Client: What is the target, and where does the antibody meet it?

Consultant: It is dihydroneopterin aldolase from Betaproteobacteria, an enzyme of folate biosynthesis. The modeled site is mostly helical, with some strand and loop residues. All structures and binding effects here are computed estimates, untested by experiment.

Client: Here is the target sequence: MSTNTPHGHQTLTLQGLRFDANLGILEQEKTAPQPILVDAELNLGPQPLLPQDDDIFHVLDYRKVRRIIIDECTAEHVNLLESLIGKLAQRLLQLPGVRGVRVKIAKLEIFDDCEVAIRIEAGEW

And the starting Fv, numbered sequentially along each chain: VH: QITLKESGPTLVKPTQTLTLTCTFSGFSISDGNLDISWIRQPPGKALEWLALIYYDDDKYNNPSLKSRLTVTKDTSKNQVVLTMTNMDPVDTATYYCARSDSFIPLHYWGQGTLVTVSS VL: DIQMTQSPSSLSTSVGDRVTITCRASQGVSNDLAWYQQKPGKAPKLLIYEASKLYSGVASRFSGSGSGTDFTFTISSLQPEDVATYFCQQHFIFPRTFGQGTKLEIK

Predicted structure:
Amino acid sequence: MSTNTPHGHQTLTLQGLRFDANLGILEQEKTAPQPILVDAELNLGPQPLLPQDDDIFHVLDYRKVRRIIIDECTAEHVNLLESLIGKLAQRLLQLPGVRGVRVKIAKLEIFDDCEVAIRIEAGEW
Amino acid sequence: QITLKESGPTLVKPTQTLTLTCTFSGFSISDGNLDISWIRQPPGKALEWLALIYYDDDKYNNPSLKSRLTVTKDTSKNQVVLTMTNMDPVDTATYYCARSDSFIPLHYWGQGTLVTVSS
Amino acid sequence: DIQMTQSPSSLSTSVGDRVTITCRASQGVSNDLAWYQQKPGKAPKLLIYEASKLYSGVASRFSGSGSGTDFTFTISSLQPEDVATYFCQQHFIFPRTFGQGTKLEIK
Repeated sequence: MSTNTPHGHQTLTLQGLRFDANLGILEQEKTAPQPILVDAELNLGPQPLLPQDDDIFHVLDYRKVRRIIIDECTAEHVNLLESLIGKLAQRLLQLPGVRGVRVKIAKLEIFDDCEVAIRIEAGEW
Repeated sequence: QITLKESGPTLVKPTQTLTLTCTFSGFSISDGNLDISWIRQPPGKALEWLALIYYDDDKYNNPSLKSRLTVTKDTSKNQVVLTMTNMDPVDTATYYCARSDSFIPLHYWGQGTLVTVSS
Repeated sequence: DIQMTQSPSSLSTSVGDRVTITCRASQGVSNDLAWYQQKPGKAPKLLIYEASKLYSGVASRFSGSGSGTDFTFTISSLQPEDVATYFCQQHFIFPRTFGQGTKLEIK
């Protein structure tokens, strides 16, 4: 009898994803990978509070999102953090069901006392 | 039942371009939870990953071969095509296509096709 | 590129023995590590993924452990049908890379 599956605004988040990437224009950056930290939020819009049949085929697989982030950031050397984050945001926004993205990428070893990061927001929020 | 099958020439001369086709049954290559890889294995040697293509046509090639490789897909034929230019005898190998899901790597493989590069 | 080094390169042992094969990555791969079995003339078969998870339909005598750079693959009691070459593979970053293989034989 229930045609009224409750819906809520759903966001998929990956936080604290840490790995080495080939990034930057400095000579030391070109000779070795450096650790980066990536946070991502994907706006999935209205979703049923209970997924149909408790089945992964009815939801966005967060392991795929993690895989895409790592692959995009490590496939080749990128000079500018701004270029990398733009490409990543575009790729994530093209995933089925993703209406908007927020991405932050931080270089962790530029300074002893702070991180250097850029953040981008694209699509609907 | 999920199957993958490689097809193409088994003998190629040096400098020629190799074209291999992987044909799928039991699933669509446009499904959003999978990717297709090409992998090769020279006789008696280790496996070497060549390329990967996602459902949305995003592609990654092994950097050591990047300029020689092209991977495309044809969703209407449920096929993925590998093109490799400037073949050399060292490229003699069995070529496989294989499917990964989002968290299960390379769990469906074709039977492989041996490609011999010689004069 | 992440280099994957397996040890030993070959191993000969008896049915019922415990078999251990190691795989070392040249840099951290988290737990994005798989183990494959390959018999002559055949494609590889996935046995273990995410370092320690048994793939569906794979016998429970196979297991894996480790994270980061050091990984271990174990056969708890060797069976005659386990004669094969075993490979590790990292799928953490591009390019995906395989170990050189360990050839397992029965005495």

Assume VL Asp32→Glu and VL Ile93→Leu are introduced. Is binding predicted to drop?

Consultant: Yes, it is predicted to drop, so the start remains our baseline. One mutation lengthens an acid in CDR-L1, and the other reshapes a hydrophobic side chain in CDR-L3. Neither design docks reliably, so contacts cannot explain the loss.

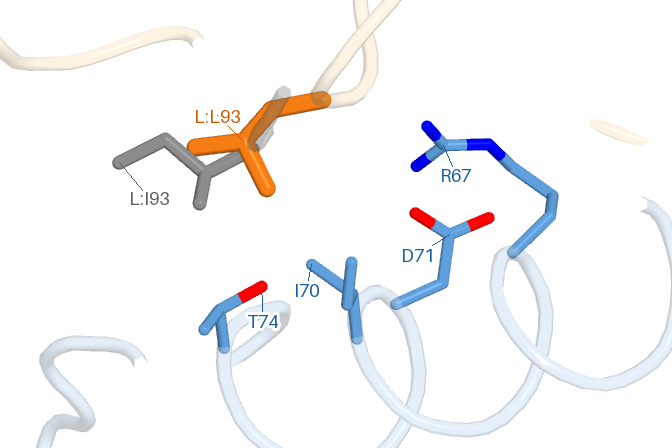
VL Ile93→Leu near target Arg67, Ile70, Asp71 and Thr74, with the old side chain gray, the new one orange and target residues blue. Only one of the repeated predictions is pictured each time, with dashes for its possible hydrogen bonds; the text goes by what most predictions agree on, which may be fewer bonds.

Client: Give a verdict on VH Asp56→Asn with VL Arg96→Gln: tighter, looser or the same?

Consultant: Looser, by prediction, and the baseline stays. Neutral amides replace a negative charge in CDR-H2 and a positive one in CDR-L3. The placement is still uncertain, and neither mutation can be blamed individually.

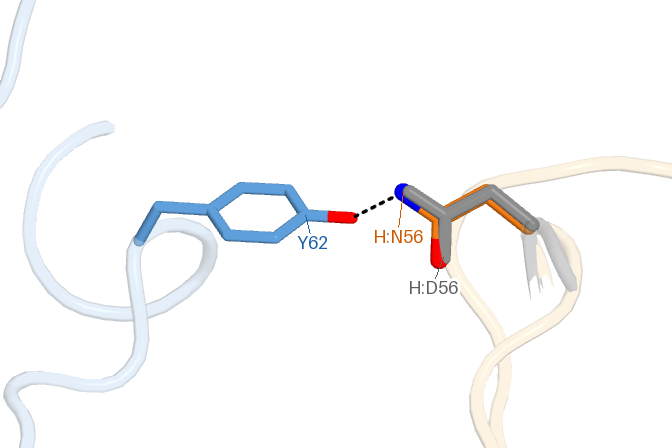
VH Asp56→Asn near target Tyr62, with the old binder laid onto the new pose.

Client: Does the antibody bind better with VH Phe103→His?

Consultant: Yes, it is predicted to bind better. The complex now has a credible pose, with His103 of CDR-H3 against target Arg63. A smaller, more polar ring may suit that charged neighborhood, though there are no dependable phenylalanine contacts to compare. This variant becomes the baseline.

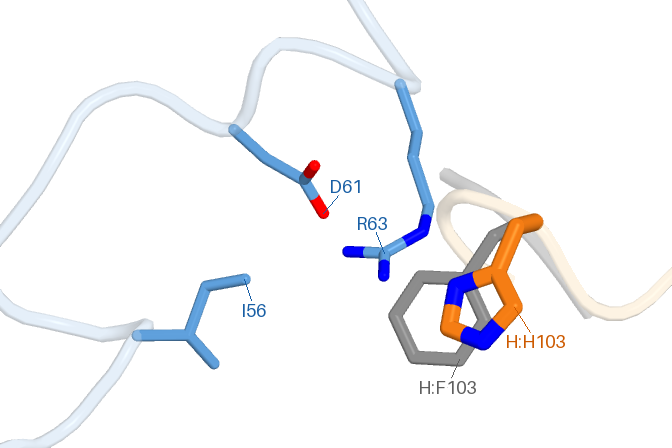
VH Phe103→His beside target Ile56, Asp61 and Arg63.

Client: How do VH Tyr54→Asp and VL Arg96→Tyr change affinity?

Consultant: They probably raise it, the model says, and both carry forward. VH Tyr54 lies against target Ile68 and hydrogen-bonds to Asp71, whereas the aspartate forms a salt bridge with target Lys64. VL Arg96 pairs with target Asp71 but sits near the like-charged Arg67, which the tyrosine merely brushes.

The pose shifts, too. VH Asn33 gains a hydrogen bond to target Asp61, and VH Asp35 a salt bridge to target Arg67. VH Asp56 and Asp58 lose their bridges to target Arg91, while Asp58 escapes the like charge of target Glu72. Better charge matching plausibly helps, but this variant cannot divide the credit.

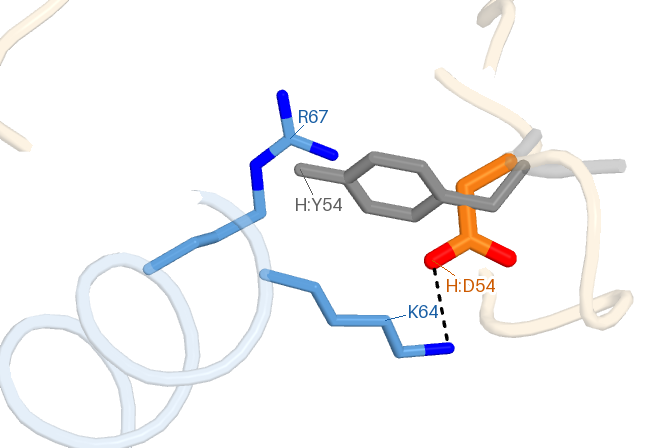
VH Tyr54→Asp near target Lys64 and Arg67, with the old binder laid onto the new pose.

Client: Suppose we add VL Tyr96→Glu. Is binding predicted to drop?

Consultant: No, it is predicted to rise, and Glu96 joins the baseline. The tyrosine grazes target Arg67 and the glutamate has no lasting partner, so direct contacts don't explain the gain. Longer-range attraction to the target's basic residues is one possibility.

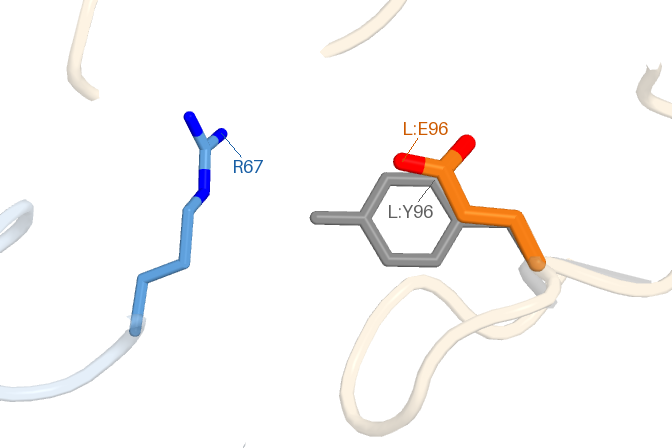
VL Tyr96→Glu near target Arg67.

Client: Your verdict on VL Gly28→Lys: tighter, looser or the same?

Consultant: About the same in the prediction, so glycine stays. Neither residue makes sustained contact from this CDR-L1 position, which may be why the added size and charge matter little.

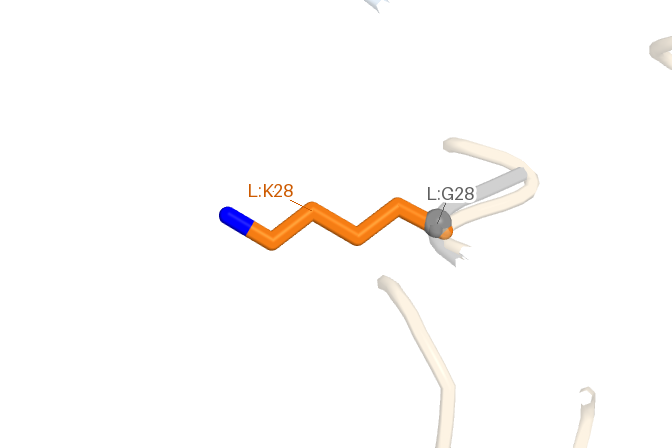
VL Gly28→Lys, with no target residue close enough to draw.

Client: Is binding better with VH Asp35→Arg and VL Phe94→Leu?

Consultant: No, it is predicted to be far worse, and neither is kept. In CDR-H1, the salt bridge to target Arg67 gives way to two arginines pressed together, although the new one pairs with target Asp71. In CDR-L3, phenylalanine rests on target Arg67 and Asp71, while leucine only skims Asp71 and Thr74.

The pose shifts, with the CDR-H2 acids losing bridges to target Lys64 and gaining others to Arg91. Both repulsion and lost packing could contribute.

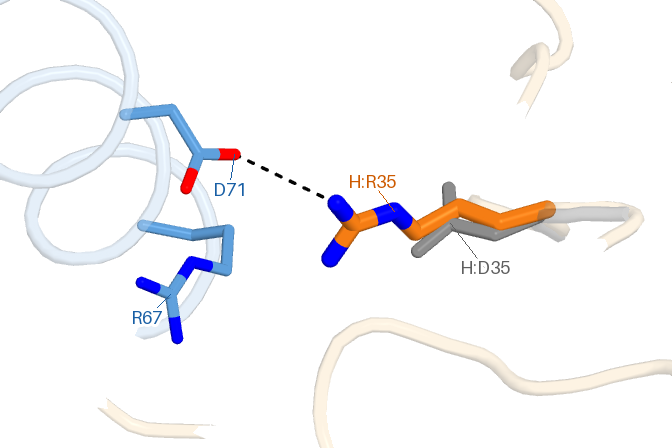
VH Asp35→Arg near target Arg67 and Asp71, with the old binder laid onto the new pose.

Client: How does VH Ser102→Thr change affinity?

Consultant: It is expected to leave it about unchanged. This CDR-H3 serine lightly touches target Ile56, Asp61 and Arg63. Threonine, with its extra methyl, settles against Arg63 to no evident benefit, so the baseline keeps serine.

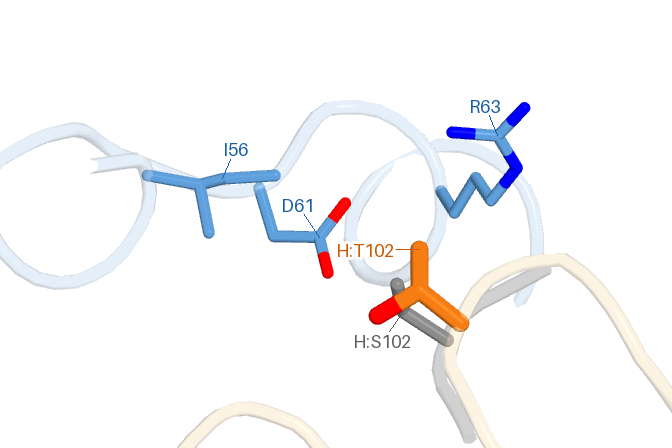
VH Ser102→Thr beside target Ile56, Asp61 and Arg63.

Client: Assume VH His103→Glu and VL Phe92→Leu go in together. Is binding predicted to drop?

Consultant: Yes, it is predicted to drop steeply, and the baseline stands. The histidine's packing against target Arg63 is replaced by a glancing glutamate contact with Arg67. VL Phe92 nestles against target Phe19, Arg66 and Ile70, whereas leucine meets target Leu95 and Pro96 in a different pose. The rings may help seat the antibody, but their separate roles are unresolved.

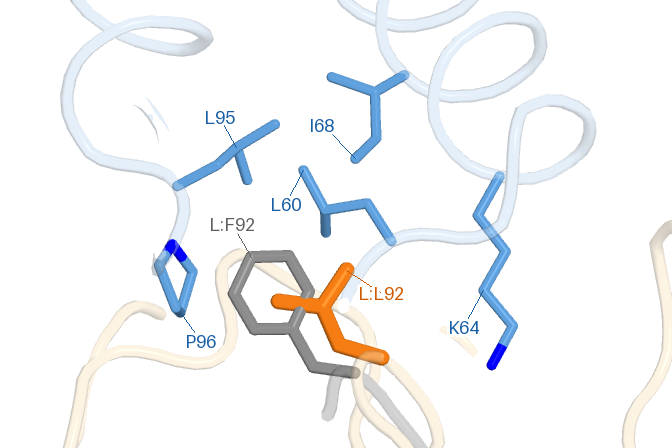
VL Phe92→Leu near target Leu60, Lys64, Ile68, Leu95 and Pro96, with the old binder laid onto the new pose.

Client: Tighter, looser or the same with VL Gln27→Lys?

Consultant: Looser, as modeled, so glutamine stays. Both side chains just reach target Asp20 and Pro33 from CDR-L1, and lysine gains no salt bridge. Elsewhere, VL Phe94 loses its packing against target Asp71, so the cost may be indirect.

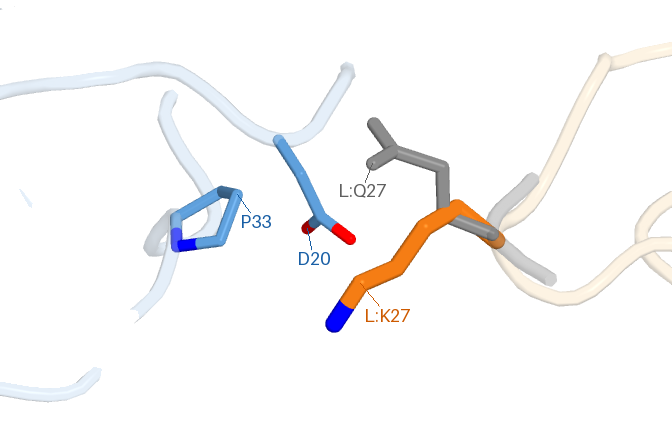
VL Gln27→Lys near target Asp20 and Pro33.

Client: Does the antibody bind better with VH Asp54→Tyr, restoring the starting residue?

Consultant: No, predicted binding is far worse, so aspartate stays. Tyrosine leans on target Lys64 but cannot form the salt bridge. VH Asn33, Asp35 and Tyr55 also lose their respective interactions with target Asp61, Arg67 and Lys64. New bridges from VH Asp58 to target Arg91 and VL Glu96 to target Arg67 don't compensate. This variant isolates position 54, and suggests that its small acid supports the surrounding network.

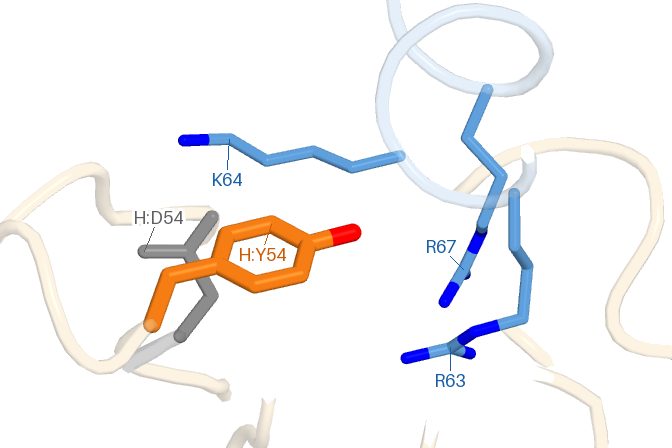
VH Asp54→Tyr beside target Arg63, Lys64 and Arg67.

Client: What does VL Ser30→Arg do to affinity?

Consultant: It probably lowers it, by the model's estimate, and is not kept. The CDR-L1 serine grazes target Arg66, while arginine hydrogen-bonds to the backbone of target Arg18. VH Leu52 and Ser102 also gain packing against target Arg67 and Arg63, respectively. These gains don't explain the decline; perhaps positive charge is costly near the target's arginines.

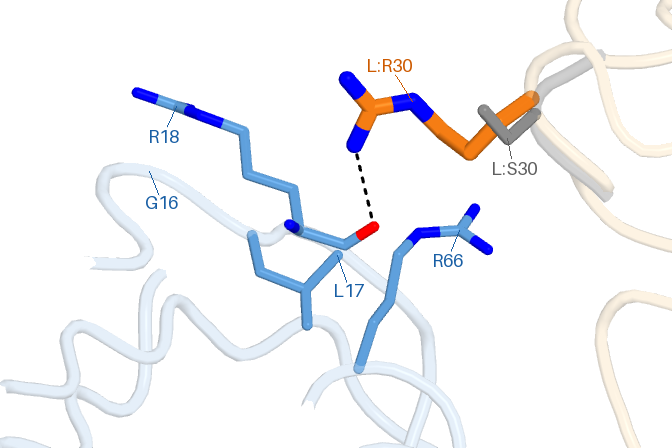
VL Ser30→Arg near target Gly16, Leu17, Arg18 and Arg66.

Client: Suppose we introduce VH Asp54→Phe and VH Ser102→Asp. Is binding predicted to drop?

Consultant: Yes, the predicted drop is large, and the baseline holds. There, Asp54 pairs with target Lys64 and Ser102 brushes target Ile56, Asp61 and Arg63, but this variant cannot be placed reliably. Harm from an aromatic at 54 would fit the tyrosine result, though a new acid near target Asp61 might also hurt.

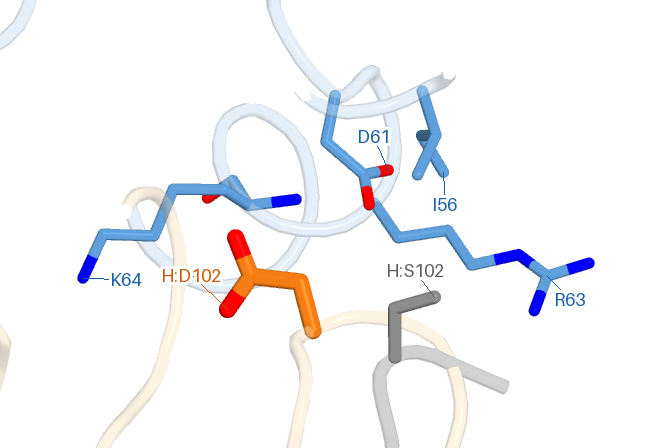
VH Ser102→Asp near target Ile56, Asp61, Arg63 and Lys64.

Client: Give a verdict on VH Tyr60→Lys: tighter, looser or the same?

Consultant: Looser is the prediction, so tyrosine stays. From CDR-H2, it lies across target Arg67 and Asp71 and hydrogen-bonds to Arg91; lysine retains only the Asp71 packing. The bonds from VH Asn33 to target Asp61 and VH Asp35 to target Arg67 disappear as well. New contacts, including a bridge from VH Asp58 to target Arg91, fall short. A flexible cation seems a poor substitute for that broad ring.

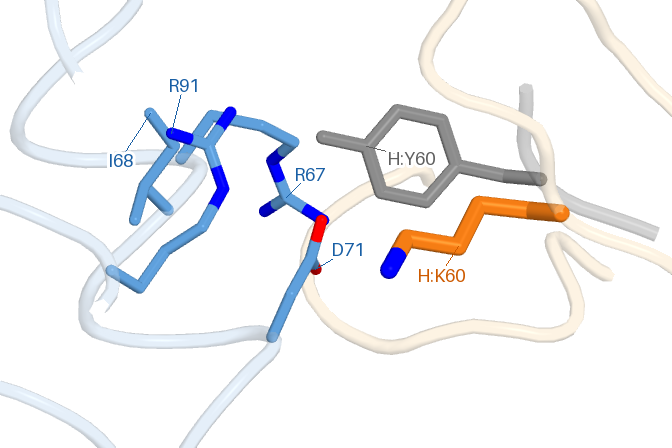
VH Tyr60→Lys beside target Arg67, Ile68, Asp71 and Arg91.

Client: Which design comes out best overall?

Consultant: The one carrying VH Tyr54→Asp, VH Phe103→His and VL Arg96→Glu. Its predicted binding is far better than the start's, with moderate confidence in the interface.

Its sequence is: VH: QITLKESGPTLVKPTQTLTLTCTFSGFSISDGNLDISWIRQPPGKALEWLALIDYDDDKYNNPSLKSRLTVTKDTSKNQVVLTMTNMDPVDTATYYCARSDSHIPLHYWGQGTLVTVSS VL: DIQMTQSPSSLSTSVGDRVTITCRASQGVSNDLAWYQQKPGKAPKLLIYEASKLYSGVASRFSGSGSGTDFTFTISSLQPEDVATYFCQQHFIFPETFGQGTKLEIK

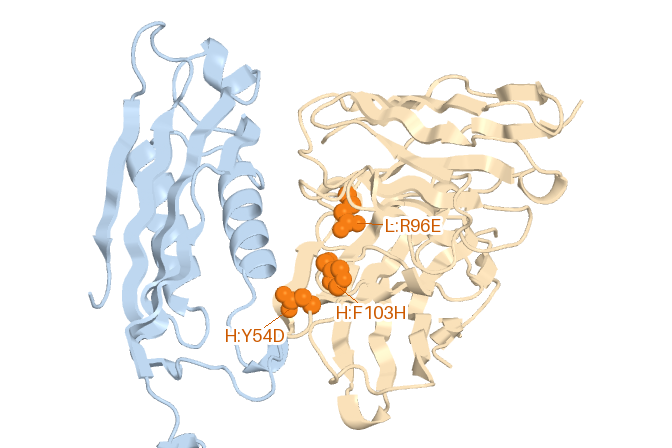
The whole final complex, with the target pale blue, the binder pale orange and side chains that differ from the start as orange spheres.

Client: So what does this target want from a binder?

Consultant: The predictions favor acids facing its basic helical residues: VH Asp54, Asp56 and Asp58 around target Lys64, VH Asp35 at target Arg67, and VL Asp32 at target Arg66. Glutamate is favored at VL 96 even without a fixed partner, and the amide of VH Asn33 hydrogen-bonds to target Asp61.

Rings supply most of the packing. VH His103 meets target Arg63, VH Tyr55 meets target Lys64, and VH Tyr60 and VL Phe94 cover target Arg67 and Asp71. VL Phe92 sits against target Phe19, Arg66 and Ile70, with the aliphatic VL Ile93 on target Thr74. Single mutations support VH Asp54, Tyr60 and His103 and VL Glu96; the other assignments rest on modeled contacts or paired changes.

The predictions argue against an aromatic at VH 54 and against positive side chains at VH 60, VL 27 and VL 30. Less certainly, because these changes come in pairs, they also disfavor arginine at VH 35 and leucine in place of either CDR-L3 phenylalanine.